The target, a DUF2141 domain-containing protein from Sphingomonadaceae: MRRLLPALIALPLLSAAAPESGVLTIDVGNVRVGKGVVHVDVCPEAKFLKEDCPWSGNARARVGETRVTVGNLPAGRYAVQAFLDENGNGKVDRGFLGIPKEGVGFSNDAKIRLGPPKFADAEFAFDGTGRTIRLNLRYFTGPSGPPAR

The starting antibody Fv: VH: DVQLQESGPSLVKPSQTLSLTCSVTGDLENMFLWSWIRKFPGNRLEYMGYVTKEGEKDYNPSLKSRISITRDTSKNQYYLDLNSVTTEDTATYYCANLLNNYWGQGTLVTVSA VL: DIVLTQSPATLSVTPGNSVSLSCRASQSISNRLHWYQQKSHESPRLLIKAASELESGIPSRFSGSGSGTDFTLSINSVETEDFGMYFCQQDKTLPVTFGGGTKLEIK

The site combines a largely hydrophobic stretch, Gly95 to Lys101, with two loops, one bearing Arg113 and Leu114 and the other running from Arg138 to Ser144. The antibody meets it mainly through the three heavy-chain CDRs, assisted by CDR-L1 and CDR-L3. Antibody residues are labelled heavy or light and numbered sequentially along each chain, while unlabelled residues belong to the target. All structures here are predicted, and each effect comes from comparing modelled interfaces, not from measurement.

The mutant heavy E54L/light R32F is predicted to be strongly deleterious. In the starting design, heavy Glu54 in CDR-H2 forms salt bridges with Arg113 and Arg138, and light Arg32 in CDR-L1 rests against Leu97. Leucine cannot pair with the arginines, a plausible cost, but the mutant has no reliable pose in which to examine either replacement.

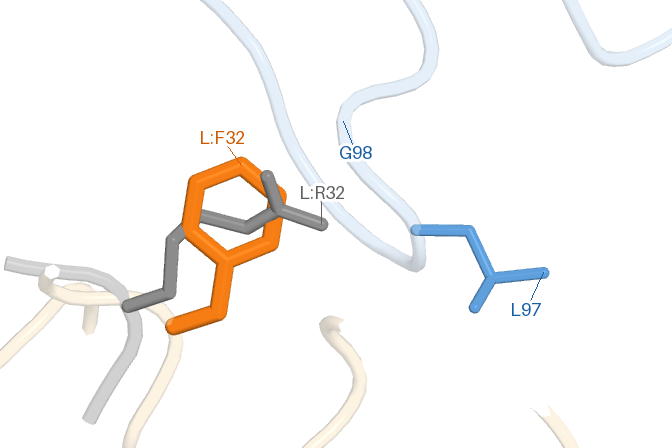
Light R32F near target Leu97 and Gly98, with the old side chain gray, the new one orange and the target's residues blue. Only one of the repeated predictions is pictured each time, with dashes for its possible hydrogen bonds; some don't hold up in repeat predictions, and the text doesn't count them.

With heavy F32P/light R32Y/light V96L, predicted binding is far weaker than at the start, and the pose is again uncertain. Heavy Phe32 in CDR-H1 originally lies against Leu114 and Phe140, and light Val96 in CDR-L3 against Phe96. Proline removes an aromatic surface and constrains the backbone, although either light-chain replacement could also be responsible.

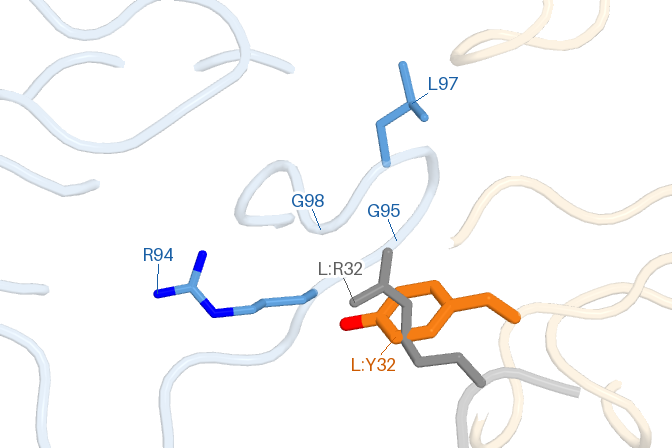
Light R32Y beside target Arg94, Gly95, Leu97 and Gly98.

Heavy N30H/L33S also ranks far below the starting design and cannot be placed with confidence. In CDR-H1, heavy Asn30 had hydrogen-bonded to the backbone of Tyr139, Thr141 and Gly142, while heavy Leu33 covered Phe96 and Leu114. Histidine may fit that backbone poorly, and serine offers little to a hydrophobic surface.

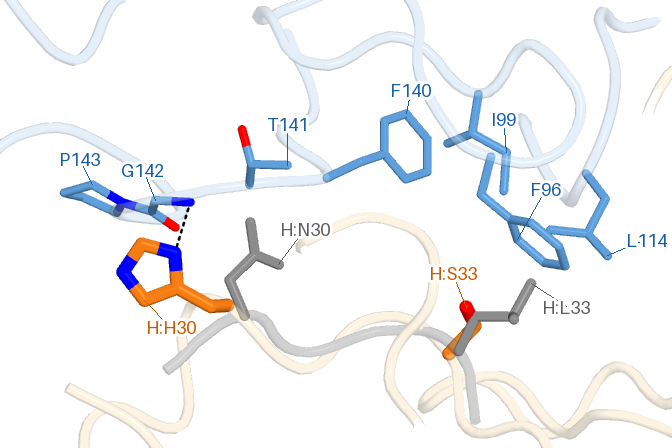
Heavy N30H/L33S with target Phe96, Ile99, Leu114 and Phe140 to Pro143.

Heavy L33V alone is predicted to be neutral and is not kept. The shorter valine still touches Phe96 but no longer reaches Leu114, and heavy Asn30 picks up contact with Tyr139. Reaching Leu114 from position 33 therefore seems dispensable.

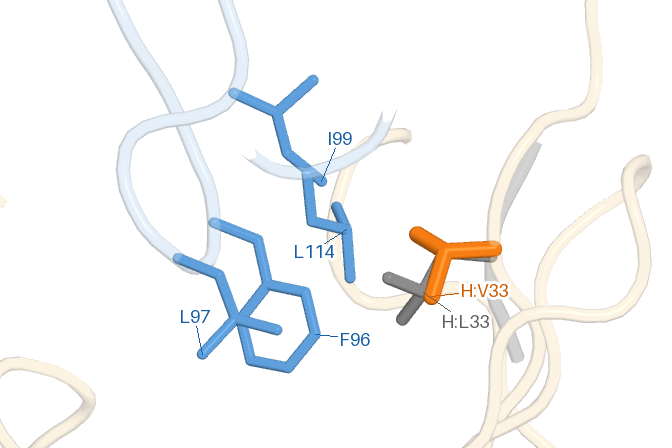
Heavy L33V among target Phe96, Leu97, Ile99 and Leu114.

Heavy L33I/N100D is predicted to be beneficial and becomes the best design so far. Isoleucine keeps Phe96 and exchanges Leu114 for Ile99, which valine did not reach. In CDR-H3, heavy Asp100 only grazes Thr141, as the asparagine did, and elsewhere heavy Glu56 loses its salt bridge to Arg113. A better hydrophobic fit at position 33 is a reasonable explanation, but the added charge may also contribute.

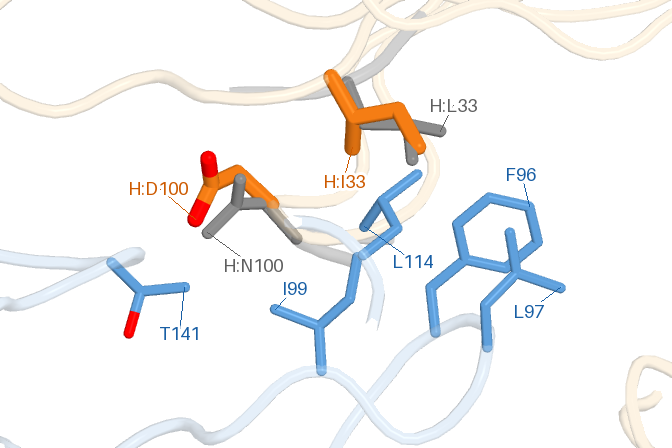
Heavy L33I/N100D with target Phe96, Leu97, Ile99, Leu114 and Thr141.

On this background, heavy L99H in CDR-H3 is predicted to be harmless but no better, so leucine stays. Both side chains contact Gly95, Phe96 and Ile99. Histidine gives up Phe140 and Thr141, touches Lys101, and hydrogen-bonds to the backbone of Phe96 and Pro100. The new polar bonds appear to offset the lost packing.

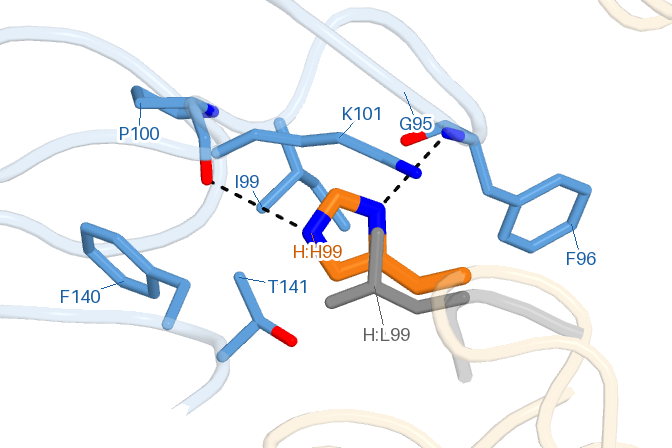
Heavy L99H with target Gly95, Phe96, Ile99 to Lys101, Phe140 and Thr141.

For heavy I33M/L98N, the predicted effect is strongly negative. Methionine still contacts Phe96 and Ile99, and heavy Asn98 in CDR-H3 still meets Phe96. Heavy Glu56 trades a hydrogen bond to the Leu114 backbone for a salt bridge with Arg113. These contacts hardly explain so large a drop, though a polar amide may be a poor substitute for leucine against an aromatic ring.

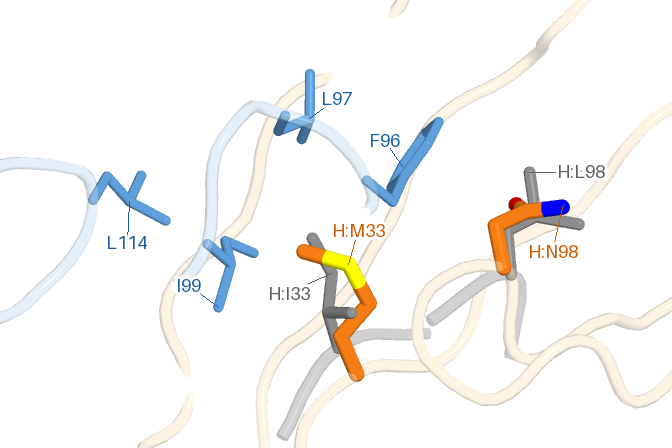
Heavy I33M/L98N near target Phe96, Leu97, Ile99 and Leu114.

Light L94R in CDR-L3 ranks level with the best design so far and is set aside. Leucine only brushes Leu97, and arginine brushes both Leu97 and Leu114. Such a peripheral position can apparently accommodate a charge.

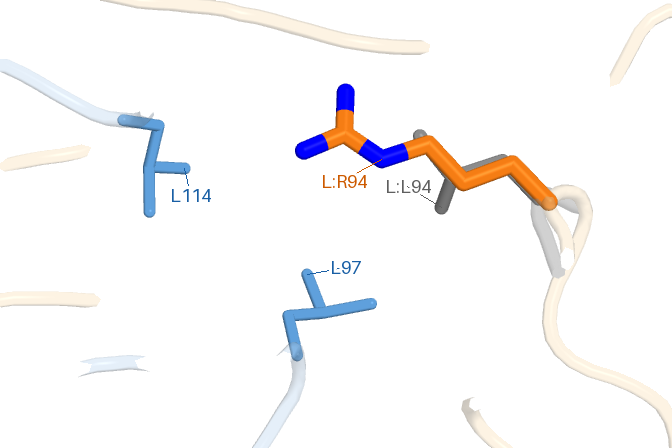
Light L94R beside target Leu97 and Leu114.

Heavy E54D is predicted to be helpful and joins heavy L33I/N100D in the best design so far. Aspartate retains the salt bridge that glutamate makes with Arg138 and also settles against Arg113, although heavy Asn30 loses its hydrogen bond to the Thr141 backbone. This replacement is tested alone and conserves charge, so the shorter side chain probably fits better beside the arginines.

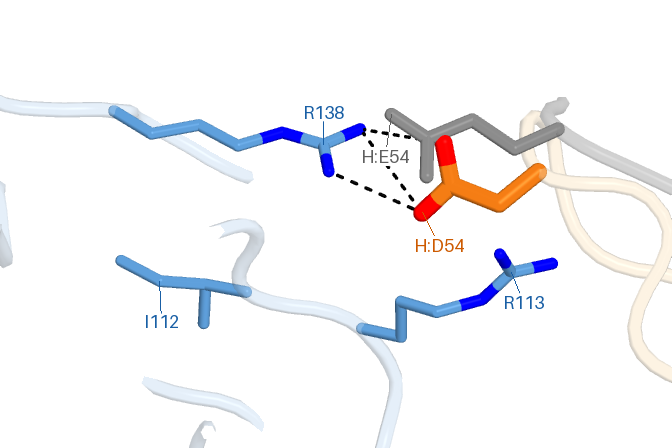
Heavy E54D with target Ile112, Arg113 and Arg138.

Heavy S35Y/D100S is predicted to be very harmful. Heavy Ser35 in CDR-H1 and heavy Asp100 had only marginal contact with Phe96 and Thr141, respectively, and the mutant yields no dependable pose. Tyrosine may be too large for the space near Phe96, but the loss of aspartate cannot be excluded as a cause.

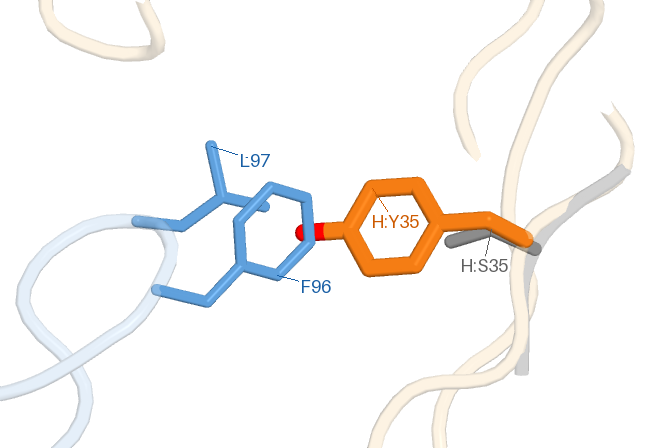
Heavy S35Y near target Phe96 and Leu97, with the mutant laid onto the earlier design's pose.

Predicted binding is much weaker for heavy F32L/D54E. Leucine touches the same Ile99, Leu114 and Phe140 as phenylalanine, while the restored glutamate keeps its bridge to Arg138 and loses the packing on Arg113. Reversing a helpful replacement presumably explains part of the decline. Its size suggests that leucine also fills this hydrophobic patch less well than an aromatic ring.

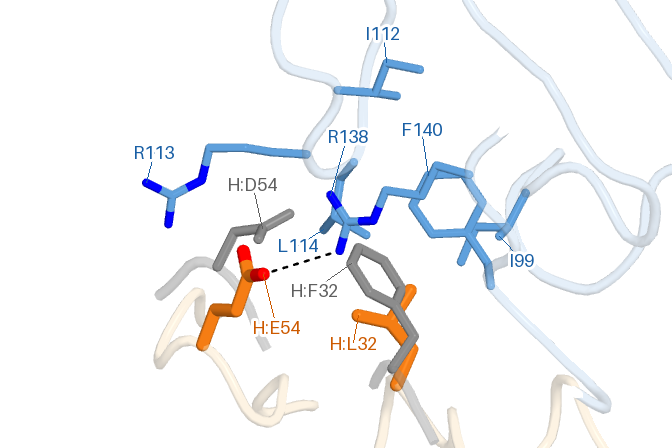
Heavy F32L/D54E with target Ile99, Ile112 to Leu114, Arg138 and Phe140.

The mutant heavy F32Y/E56R/D100V ranks lower than the best design so far. Tyrosine preserves the contacts of phenylalanine, and valine leans on Thr141. In CDR-H2, heavy Glu56 had touched Arg113 and Leu114 and hydrogen-bonded to the Leu114 backbone. Arginine loses Leu114 and puts a positive charge next to Arg113, making repulsion a likely, though unisolated, cause.

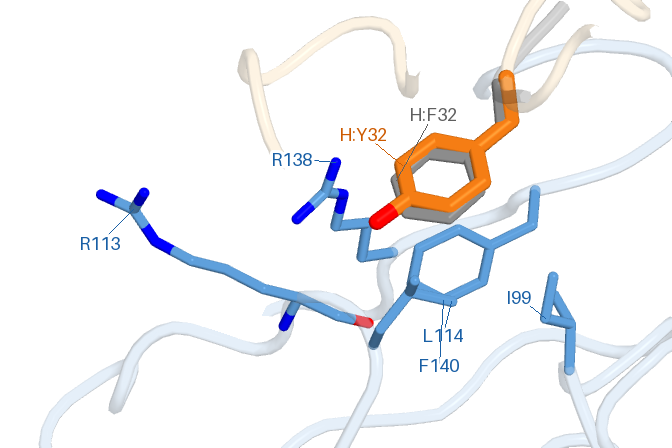
Heavy F32Y among target Ile99, Arg113, Leu114, Arg138 and Phe140.

Heavy N30Y/E56Q is predicted to be deleterious. Glutamine reproduces the contacts of heavy Glu56, though without its charge. Tyrosine lies against Gly142 and Pro143 but forfeits the hydrogen bonds that heavy Asn30 made to the backbone of Tyr139 and Gly142, and framework residue heavy Tyr47 loses touch with Phe96. The contacts point more toward position 30, where a bulky ring seems a poor partner for the loop backbone.

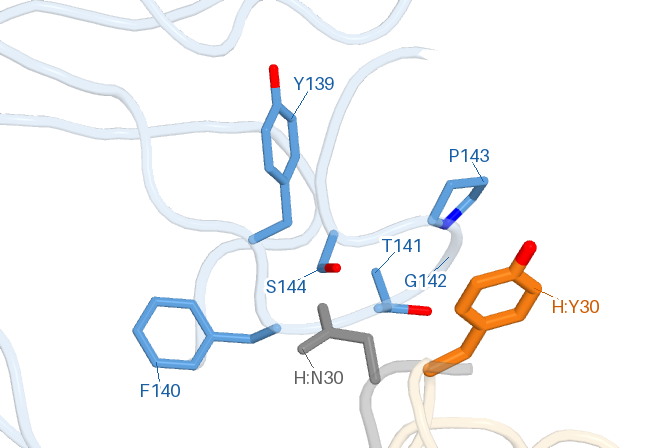
Heavy N30Y along target Tyr139 to Ser144.

Heavy N30K/light D91R ranks far lower than the best design so far, with no trustworthy pose. Besides removing heavy Asn30, it replaces light Asp91 in CDR-L3, which contacts Phe96 and Leu97 and hydrogen-bonds to the Leu97 backbone. Both new side chains are long and positive, and either could disrupt a close polar fit.

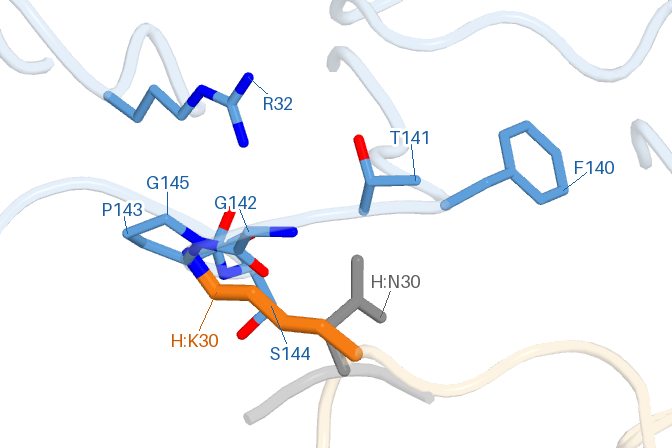
Heavy N30K near the target's Arg32 and Phe140 to Gly145, with the mutant laid onto the earlier design's pose.

For heavy N30S/heavy L99H/light R32K, the predicted effect is positive, and all three replacements enter the best design so far. The small serine nestles against Tyr139, Phe140, Thr141 and Ser144 and hydrogen-bonds to the backbone of Thr141 and Gly142, with its own main chain also bonding to Gly142. Histidine again bonds to the backbone of Phe96 and Pro100. Lysine gives up the arginine's contact with Leu97 for a hydrogen bond to the Gly95 backbone. Heavy L99H was neutral alone on an earlier background, so the gain may come from serine, lysine or the combination.

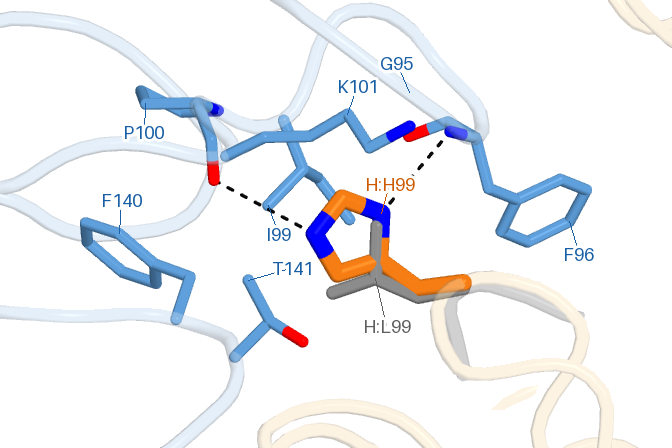
Heavy L99H amid target Gly95, Phe96, Ile99 to Lys101, Phe140 and Thr141.

Heavy L98N/light K49S/light L94F is predicted to be severely deleterious and is discarded. Serine removes the framework charge of light Lys49 from beside Lys101, which should relieve repulsion. However, light Phe94 does not maintain the contact that leucine now makes with Leu97, and heavy Glu29 in CDR-H1 loses its hydrogen bonds to Ser144. Heavy Asn98 still touches Phe96, but both mutants containing it fare very poorly, which casts suspicion on it without isolating it.

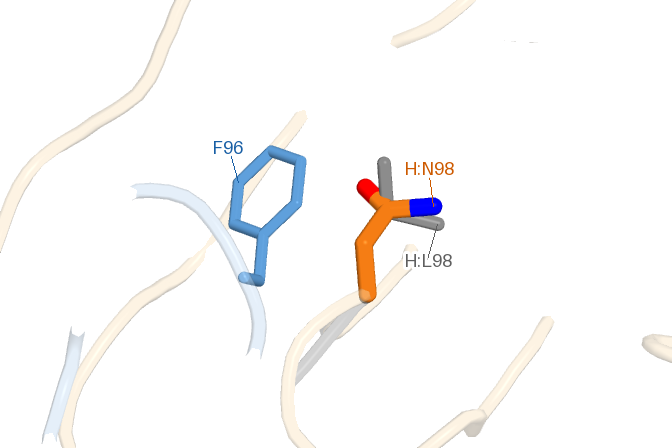
Heavy L98N against target Phe96.

The best design overall carries heavy N30S/L33I/E54D/L99H/N100D and light R32K. It ranks far higher than the starting design, and its interface is predicted with confidence.

Its sequence: VH: DVQLQESGPSLVKPSQTLSLTCSVTGDLESMFIWSWIRKFPGNRLEYMGYVTKDGEKDYNPSLKSRISITRDTSKNQYYLDLNSVTTEDTATYYCANLHDNYWGQGTLVTVSA VL: DIVLTQSPATLSVTPGNSVSLSCRASQSISNKLHWYQQKSHESPRLLIKAASELESGIPSRFSGSGSGTDFTLSINSVETEDFGMYFCQQDKTLPVTFGGGTKLEIK

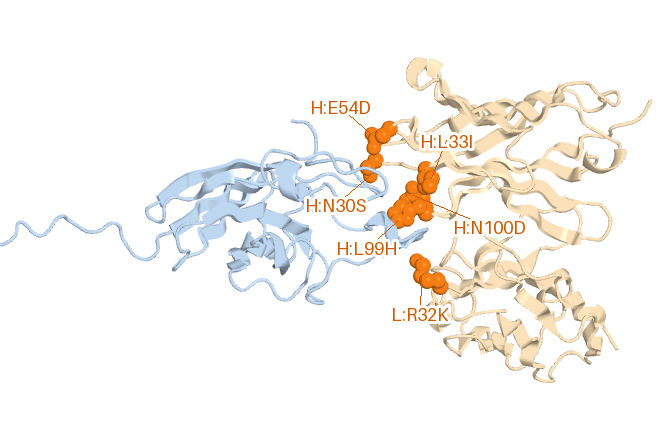
The whole final complex, with the target pale blue, the antibody pale orange and the side chains that differ from the start shown as orange spheres.

The predictions favor a hydrophobic center. Heavy Ile33, heavy Tyr47, heavy Leu98 and light Val96 surround Phe96, while aromatic heavy Phe32 spans Ile99, Leu114 and Phe140, and heavy Tyr50 covers Leu97 and Leu114. Around this center, they favor polar groups that reach the target's backbone: a small serine at heavy 30 for Thr141 and Gly142, light Lys32 for Gly95 and light Asp91 for Leu97, with either histidine or leucine acceptable at heavy 99. Acidic residues at heavy 54 and 56 suit the region of Arg113 and Arg138, and the preference for aspartate over glutamate at heavy 54 is the only gain traced to a single replacement.

The features to avoid are inferred from combined replacements and so are less certain. They are bulk at heavy 30 or 35, loss of the ring at heavy 32, polar side chains at heavy 33 or 98, aromatic rings at light 32, and positive charge at heavy 56 or light 91.